The target is the addiction module toxin RelE from Thermococcus.

Target sequence: MSFRVIIGKNAEKGIRNLPPAHLNRFAELVEALKINPVPVESFDVKKMRGSDRAYRVRLGSYRVLYTVHWDEDTVVILKVEPRERAYR

Starting nanobody, numbered sequentially along its chain: EVQLVESGGGLVQPGGSLTLSCAASGFTFSIYYMAWYRQAPGKKRELVAGVNSLGSALYMDSVKGRFTISRDNAKNSVYLQMNSLRAEDTAVYYCAAISRGGRDDNAAYWGQGTLVTVSS

Backbone model:
């Protein structure tokens, strides 16, 4: 059983801008999400407050925001962005 | 010493095809994430496609359906099949090897690049 992982349009620019150091870890995250949409053993995953389906993963100075659609076996990657931008 | 040597670039007409190759040595190729980047004149280097150690690929939208990245771990080589080429694909193409590395490993090794020119 596996999940379909979709890269949203808002995430594309962030992926293109990832430092190469993070690209390998991002690619590993995508593969892990296909099997387990909350891969806490291998990644620093946290559930977003105020949502039943939104999560974030730290990748060094970047983070990946995604949603899990359990009833459709689908993960949608919403954003890939620097962590400082979202920090307030 | 780590080396990445690209080849296969050249002049091609719009709609044409090229295959780029990257031969790797000096590291354990089979465990590295391999990627192609490109840099057009006056622009920053950008990711085109990547492939993990097991052959699973990632493509940027601008090349999906036209380009195919692949690797041959027995030959320590990575390839980029480029079809339906357009003028905007004109760039120097760079092979990159990106470690699983973890902490502060030097994250990427780069080749010297191969020029692709798409022109009438």
């Amino acid at each position: 059983m596996s999940f379909r992982v979709i890269i949203g349009k808002n995430a594309e620019k962030g992926i293109r801008n990832l430092p190469p150091a993070h690209l390998n870890r991002f690619a590993e995250l995508v593969e892990a999400l296909k099997i387990n949409p909350v891969p806490v053993e291998s990644f620093d995953v946290k559930k977003m407050r105020g949502s039943d389906r939104a999560y974030r993963v730290r990748l060094g100075s970047y983070r990946v925001l995604y949603t899990v659609h359990w009833d459709e076996d689908t993960v949608v990657i919403l954003k890939v962005e620097p962590r400082e931008r979202a920090y307030r | 010493e780590v080396q990445l040597v690209e080849s296969g670039g050249g002049l091609v007409q719009p709609g044409g095809s090229l295959t780029l190759s990257c031969a790797a040595s000096g590291f354990t190729f089979s465990i590295y994430y391999m990627a192609w980047y490109r840099q057009a004149p006056g622009k920053k280097r950008e990711l085109v496609a990547g492939v993990n150690s097991l052959g699973s690929a990632l493509y940027m939208d601008s090349v999906k359906g036209r380009f195919t990245i692949s690797r041959d771990n027995a030959k320590n080589s990575v390839y980029l099949q480029m079809n339906s080429l357009r003028a905007e694909d004109t760039a120097v193409y760079y092979c990159a090897a990106i470690s699983r590395g973890g902490r502060d490993d030097n994250a990427a090794y780069w080749g010297q690049g191969t020029l692709v020119t798409v022109s009438s």

Every structure, gain, loss and tie described here is a computational estimate rather than a measurement.

The predicted affinity of the I98A variant, set against the starting nanobody, comes out far ahead. In the binder's CDR3 loop, I98 rests against target P20 and L23 and makes a backbone hydrogen bond to N24. Alanine keeps only the P20 contact, but the binder's framework gains hydrogen bonds: Y37 to target L18, R45 to N17, and L47 to R16. The smaller side chain may let the framework settle closer. This design becomes the template for further substitutions.

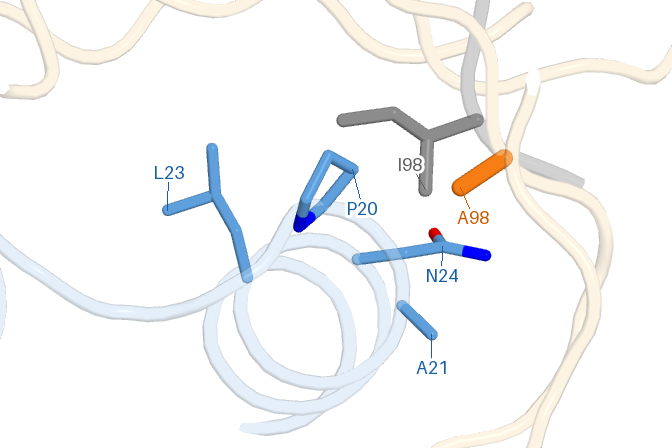
I98A near target P20, A21, L23 and N24, with the old side chain gray, the new one orange and target residues blue. These views use one predicted model apiece and draw its polar contacts as dashes; the text follows the consensus of the predictions, so the two can differ.

D105F is likely a major setback for predicted binding. In the template, CDR3 residue D105 has no steady target contact, yet with phenylalanine the binder cannot be placed reliably. The contacts do not explain this loss.

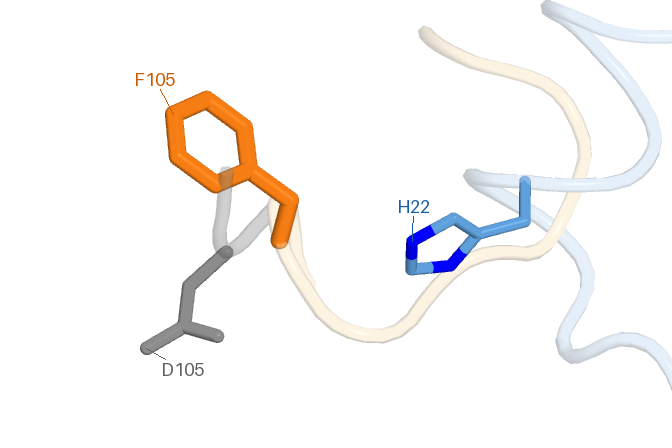
D105F overlaid on the template's pose, near target H22.

With A98S, G102N and R103S, the binder is predicted to grip the target far worse. In the template's CDR3, A98 sits against target P20, G102 grazes R25, and R103 has no steady partner. The variant has no dependable bound structure. A polar serine may suit the proline ring poorly, or the loop may need glycine's flexibility, but this design cannot separate the effects.

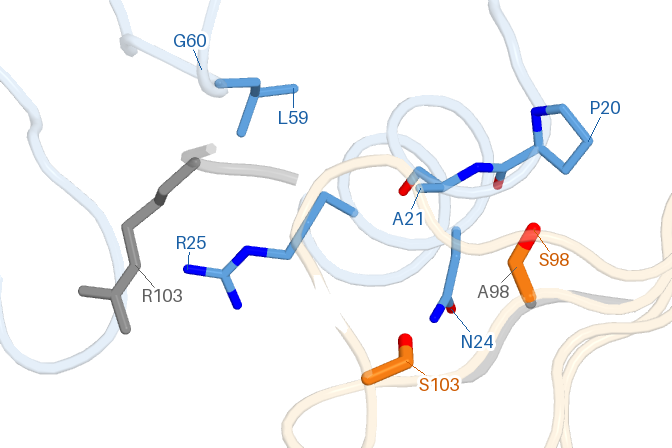
A98S and R103S overlaid on the template's pose, near target P20, A21, N24 and R25.

The variant combining A96Y, A98M and G102Q is expected to bind much less strongly. Binder A96 and A98 both touch target P20, while G102 brushes R25. All three grow, and no convincing complex emerges. Crowding around the proline is a plausible cause, though the lost glycine could also matter.

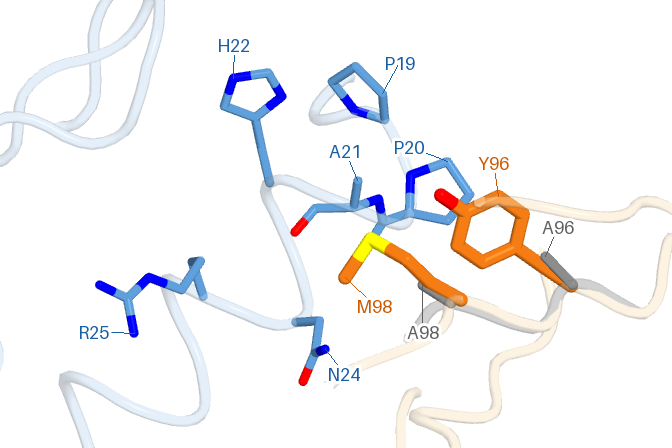
A96Y and A98M overlaid on the template's pose, near target P19, P20 and A21.

In modelled binding, the Y33I variant is severely impaired. Y33, in the binder's CDR1, lies against L23, N24 and A27 on a target helix. Isoleucine leaves the binder's placement uncertain, suggesting that a shorter, branched hydrophobe cannot cover this surface as a broad ring does.

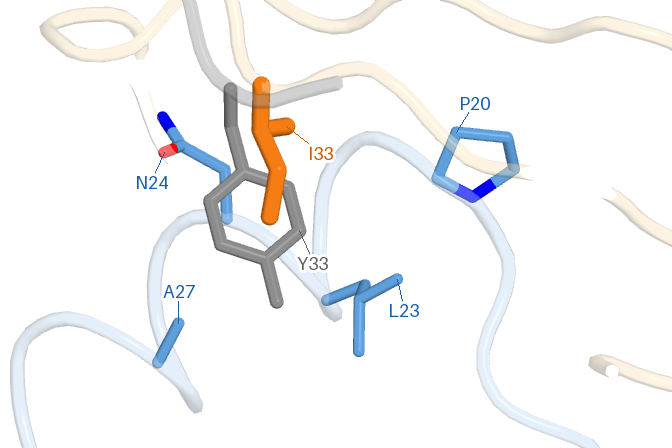
Y33I beside target P20, L23, N24 and A27.

The computed affinity of the design with S99A, G101R and N106Q falls far behind the template's. Before the change, binder S99 and G101 form hydrogen bonds through their backbones to target N24 and R25, and N106 skims A21. Afterward, no reliable arrangement is found. Backbone bonds depend on loop shape, which these substitutions may disturb, although none can be blamed individually.

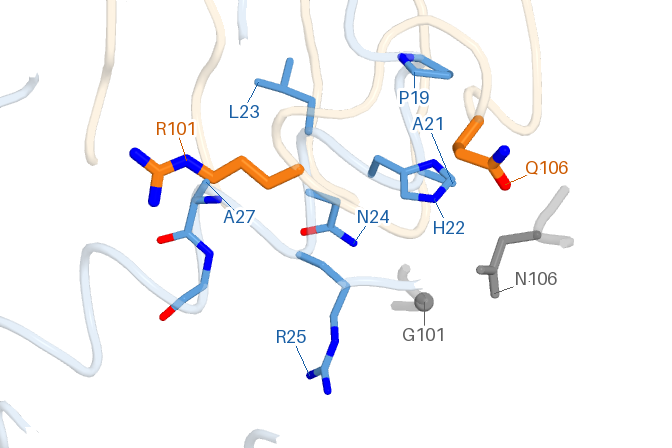
G101R and N106Q overlaid on the template's pose, near target A21, N24, R25 and E28.

Y33D is predicted to be a large step backward. The binder adopts a different pose, where D33 forms a salt bridge with target K34 but also sits near the like-charged E31. Tyrosine's contacts with target L23, N24 and A27 are gone. A small, charged side chain seems a poor match for that largely nonpolar patch, and a new salt bridge need not mean a better interface.

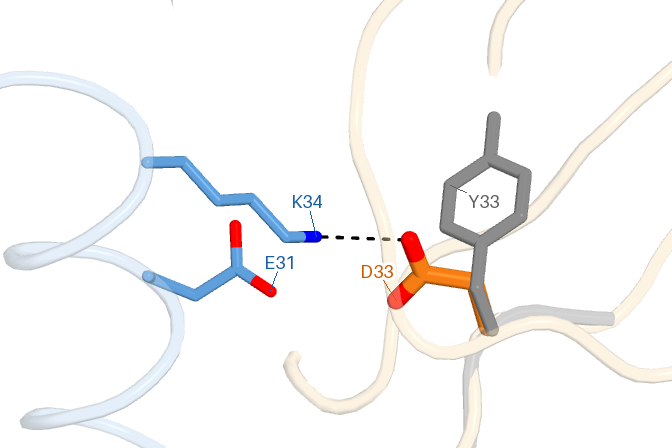
Y33D near target E31 and K34, with the template overlaid on the variant's pose.

With R100Y, the binder's modelled grip is much weaker. R100, in CDR3, forms a salt bridge with target E28. Tyrosine has no positive charge to offer, and the variant finds no well-defined position, which suggests that the charge pair helps anchor the loop.

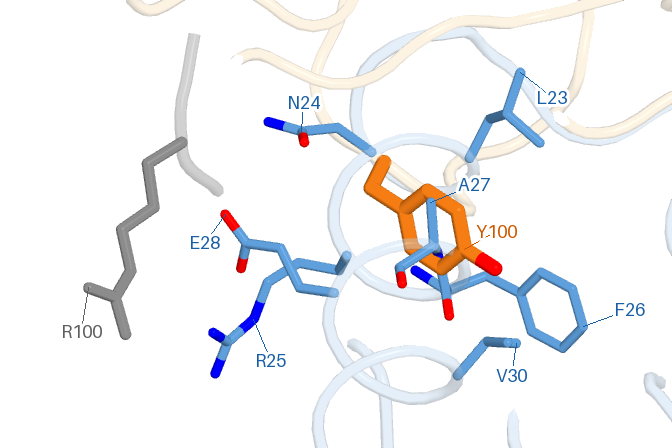
R100Y overlaid on the template's pose, near target N24, R25, A27 and E28.

The variant carrying L58T, A98I and A108I probably binds far less strongly, according to the prediction. In the template, CDR2 residue L58 meets target F26, while A98 and A108 meet P20. The variant sits differently: T58 only grazes target M1 and D73, I98 lies against W70, and I108 against V38 and V40. Since A98I undoes the earlier gain, it is a natural suspect, but the other substitutions may contribute.

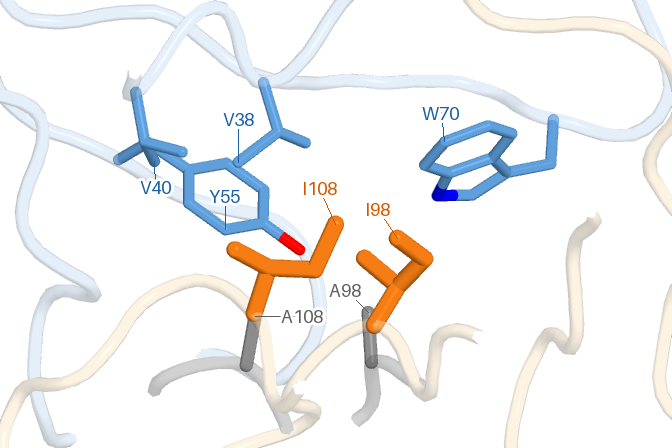
A98I and A108I near target V38, V40, Y55 and W70, with the template overlaid on the variant's pose.

Binding-wise, the Y33Q variant is predicted to be badly impaired. Glutamine can form hydrogen bonds but has no ring to lay against target L23, N24 and A27, and the resulting complex is uncertain. Hydrophobic, acidic and neutral polar replacements have now all fared poorly, pointing to tyrosine's size and flat shape as the useful features.

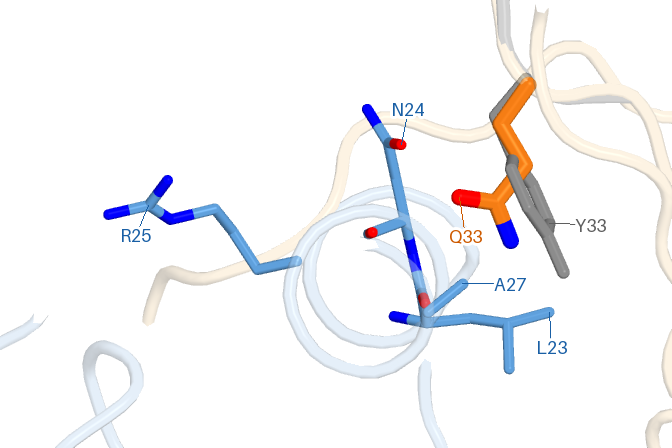
Y33Q overlaid on the template's pose, near target L23, N24, R25 and A27.

Set against the template, the estimated affinity of the L58Y, G102D and R103T design comes out far behind. Binder L58 originally nestles against target F26, G102 lightly touches R25, and R103 has no lasting contact. The new contacts cannot be read with confidence. Tyrosine might be too bulky at position 58, or aspartate might restrict the loop at 102.

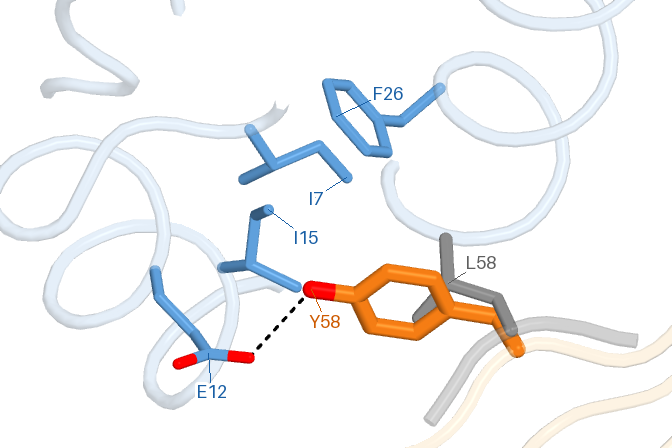
L58Y beside target I7, E12, I15 and F26.

Together, A98I, G101R and N106S are likely a serious setback for computed binding. They alter the binder residues that meet target P20, R25 and A21, respectively, and no trustworthy pose results. Restoring isoleucine's bulk at 98 could be enough to explain this, though replacing G101 may also upset its backbone hydrogen bond.

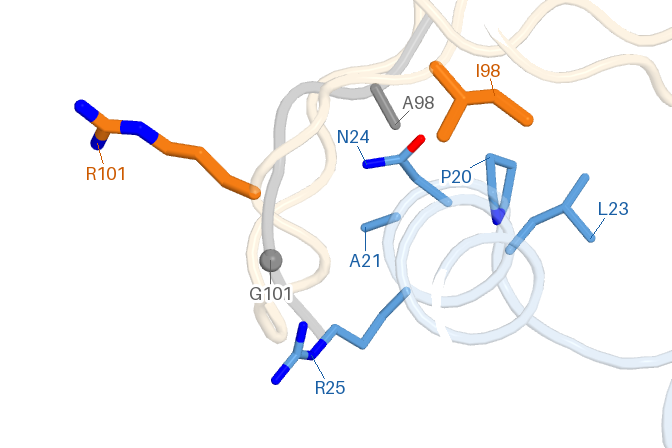
A98I and G101R near target P20, A21, N24 and R25.

With R103S, the binder is expected to grip the target about the same. Arginine has no steady contact here, and serine merely brushes target H22, so little appears to be lost or gained. The template keeps R103. This result also suggests that the earlier loss with A98S, G102N and R103S owed more to one or both of the first two substitutions.

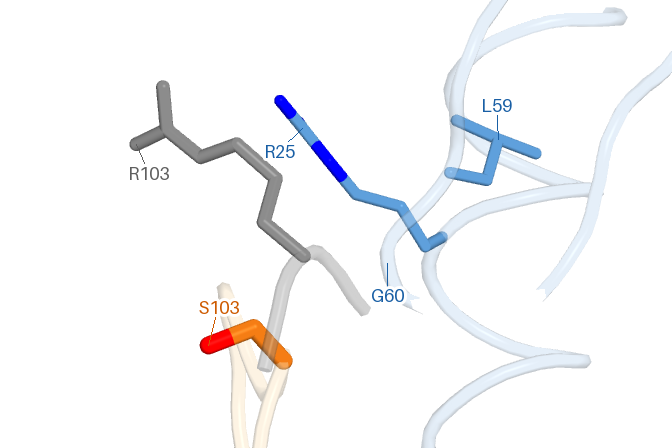
R103S with target R25, L59 and G60.

The R100E variant is predicted to bind much less strongly. It puts a negative charge where the binder's arginine paired with target E28, and no clear bound position remains. Repulsion may add to the damage, but neutral tyrosine also fares badly, so the lost salt bridge is the simplest shared explanation.

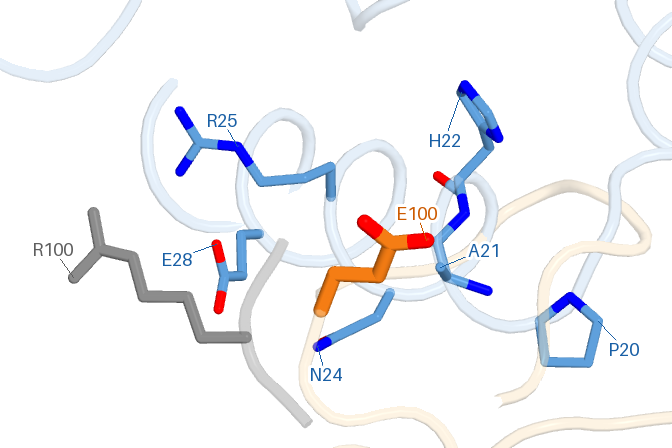
R100E overlaid on the template's pose, near target N24, R25 and E28.

In predicted binding, the variant with Y32N, L54G and A108D is improved. Binder D108 keeps alanine's contact with target P20 and adds a hydrogen bond to the backbone of A21. That residue lies near the start of a helix, where exposed backbone NH groups often welcome aspartate. Binder position 32 goes from no steady contact to grazing target N24, and position 54 has no steady partner either way.

Meanwhile, the hydrogen bonds from binder S56 to target E31 and from S99 to N24 disappear. D108 offers the most visible explanation for the net gain, but it is not tested alone. All three substitutions pass into the new template.

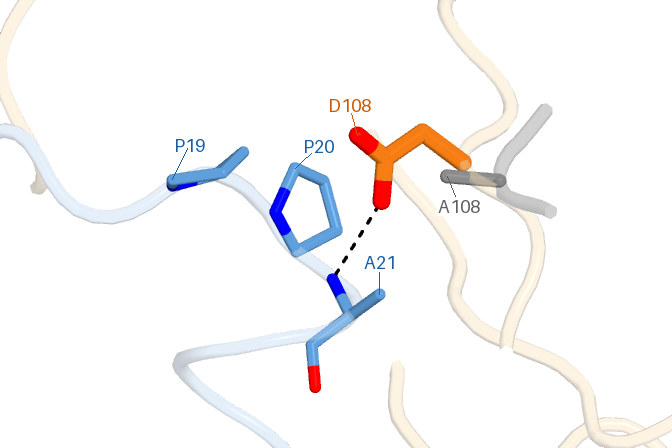
A108D beside target P19, P20 and A21.

The modelled affinity of the A107F variant comes out far behind that of the new template. Binder A107 just reaches target A21, whereas phenylalanine makes no steady contact, and the backbone hydrogen bond from framework R45 to target N17 is lost. The large ring may shift CDR3 enough to disturb how the framework sits.

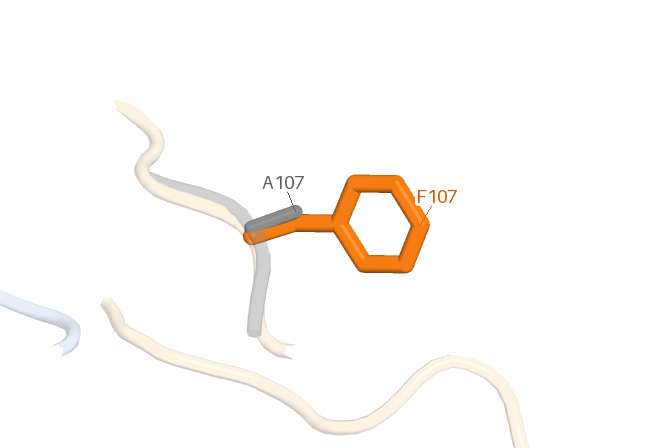
A107F in the binder, with no target residue close enough to be drawn.

The best design overall carries Y32N, L54G, I98A and A108D. It is predicted to bind far better than the starting nanobody, with a confidently modelled interface.

Final sequence: EVQLVESGGGLVQPGGSLTLSCAASGFTFSINYMAWYRQAPGKKRELVAGVNSGGSALYMDSVKGRFTISRDNAKNSVYLQMNSLRAEDTAVYYCAAASRGGRDDNADYWGQGTLVTVSS

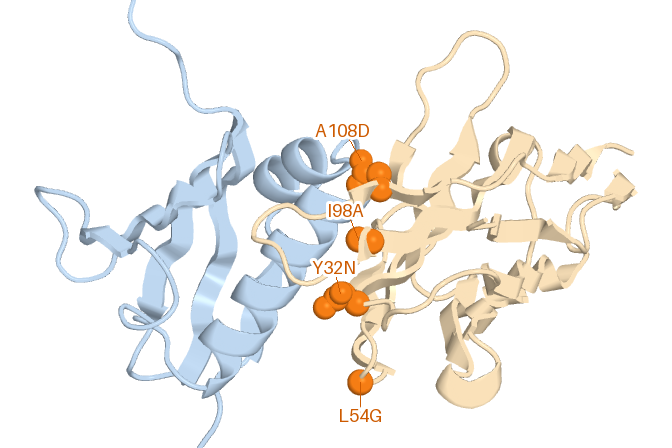
The whole final complex, with the target pale blue, the binder pale orange and side chains that differ from the start as orange spheres.

The predictions favor a binder that fits closely around target P20, using Y37, A96, A98, D108 and W110. Small, nonpolar alanine at 98 is the clearest gain. Aspartate at 108 appears to suit the backbone of target A21, though its benefit is seen only alongside Y32N and L54G. Further along that helix, the predictions favor tyrosine at binder position 33 against target L23, N24 and A27, and positively charged arginine at 100 opposite E28.

The rest of the interface leans on the framework and CDR2. Binder Y37, R45 and L47 form hydrogen bonds with target R16 through L18, M60 lies against E12, I15 and R16, and L58 meets the hydrophobic I7, I15 and F26. Leucine looks worth keeping at 58, as do the glycines at 101 and 102, although that evidence comes only from combined substitutions.

The changes to avoid are extra bulk at binder position 98, loss of the ring at 33 or the positive charge at 100, and phenylalanine at 105 or 107. Position 103 tolerates serine, but having little contact with the target does not by itself make a CDR3 residue safe to change.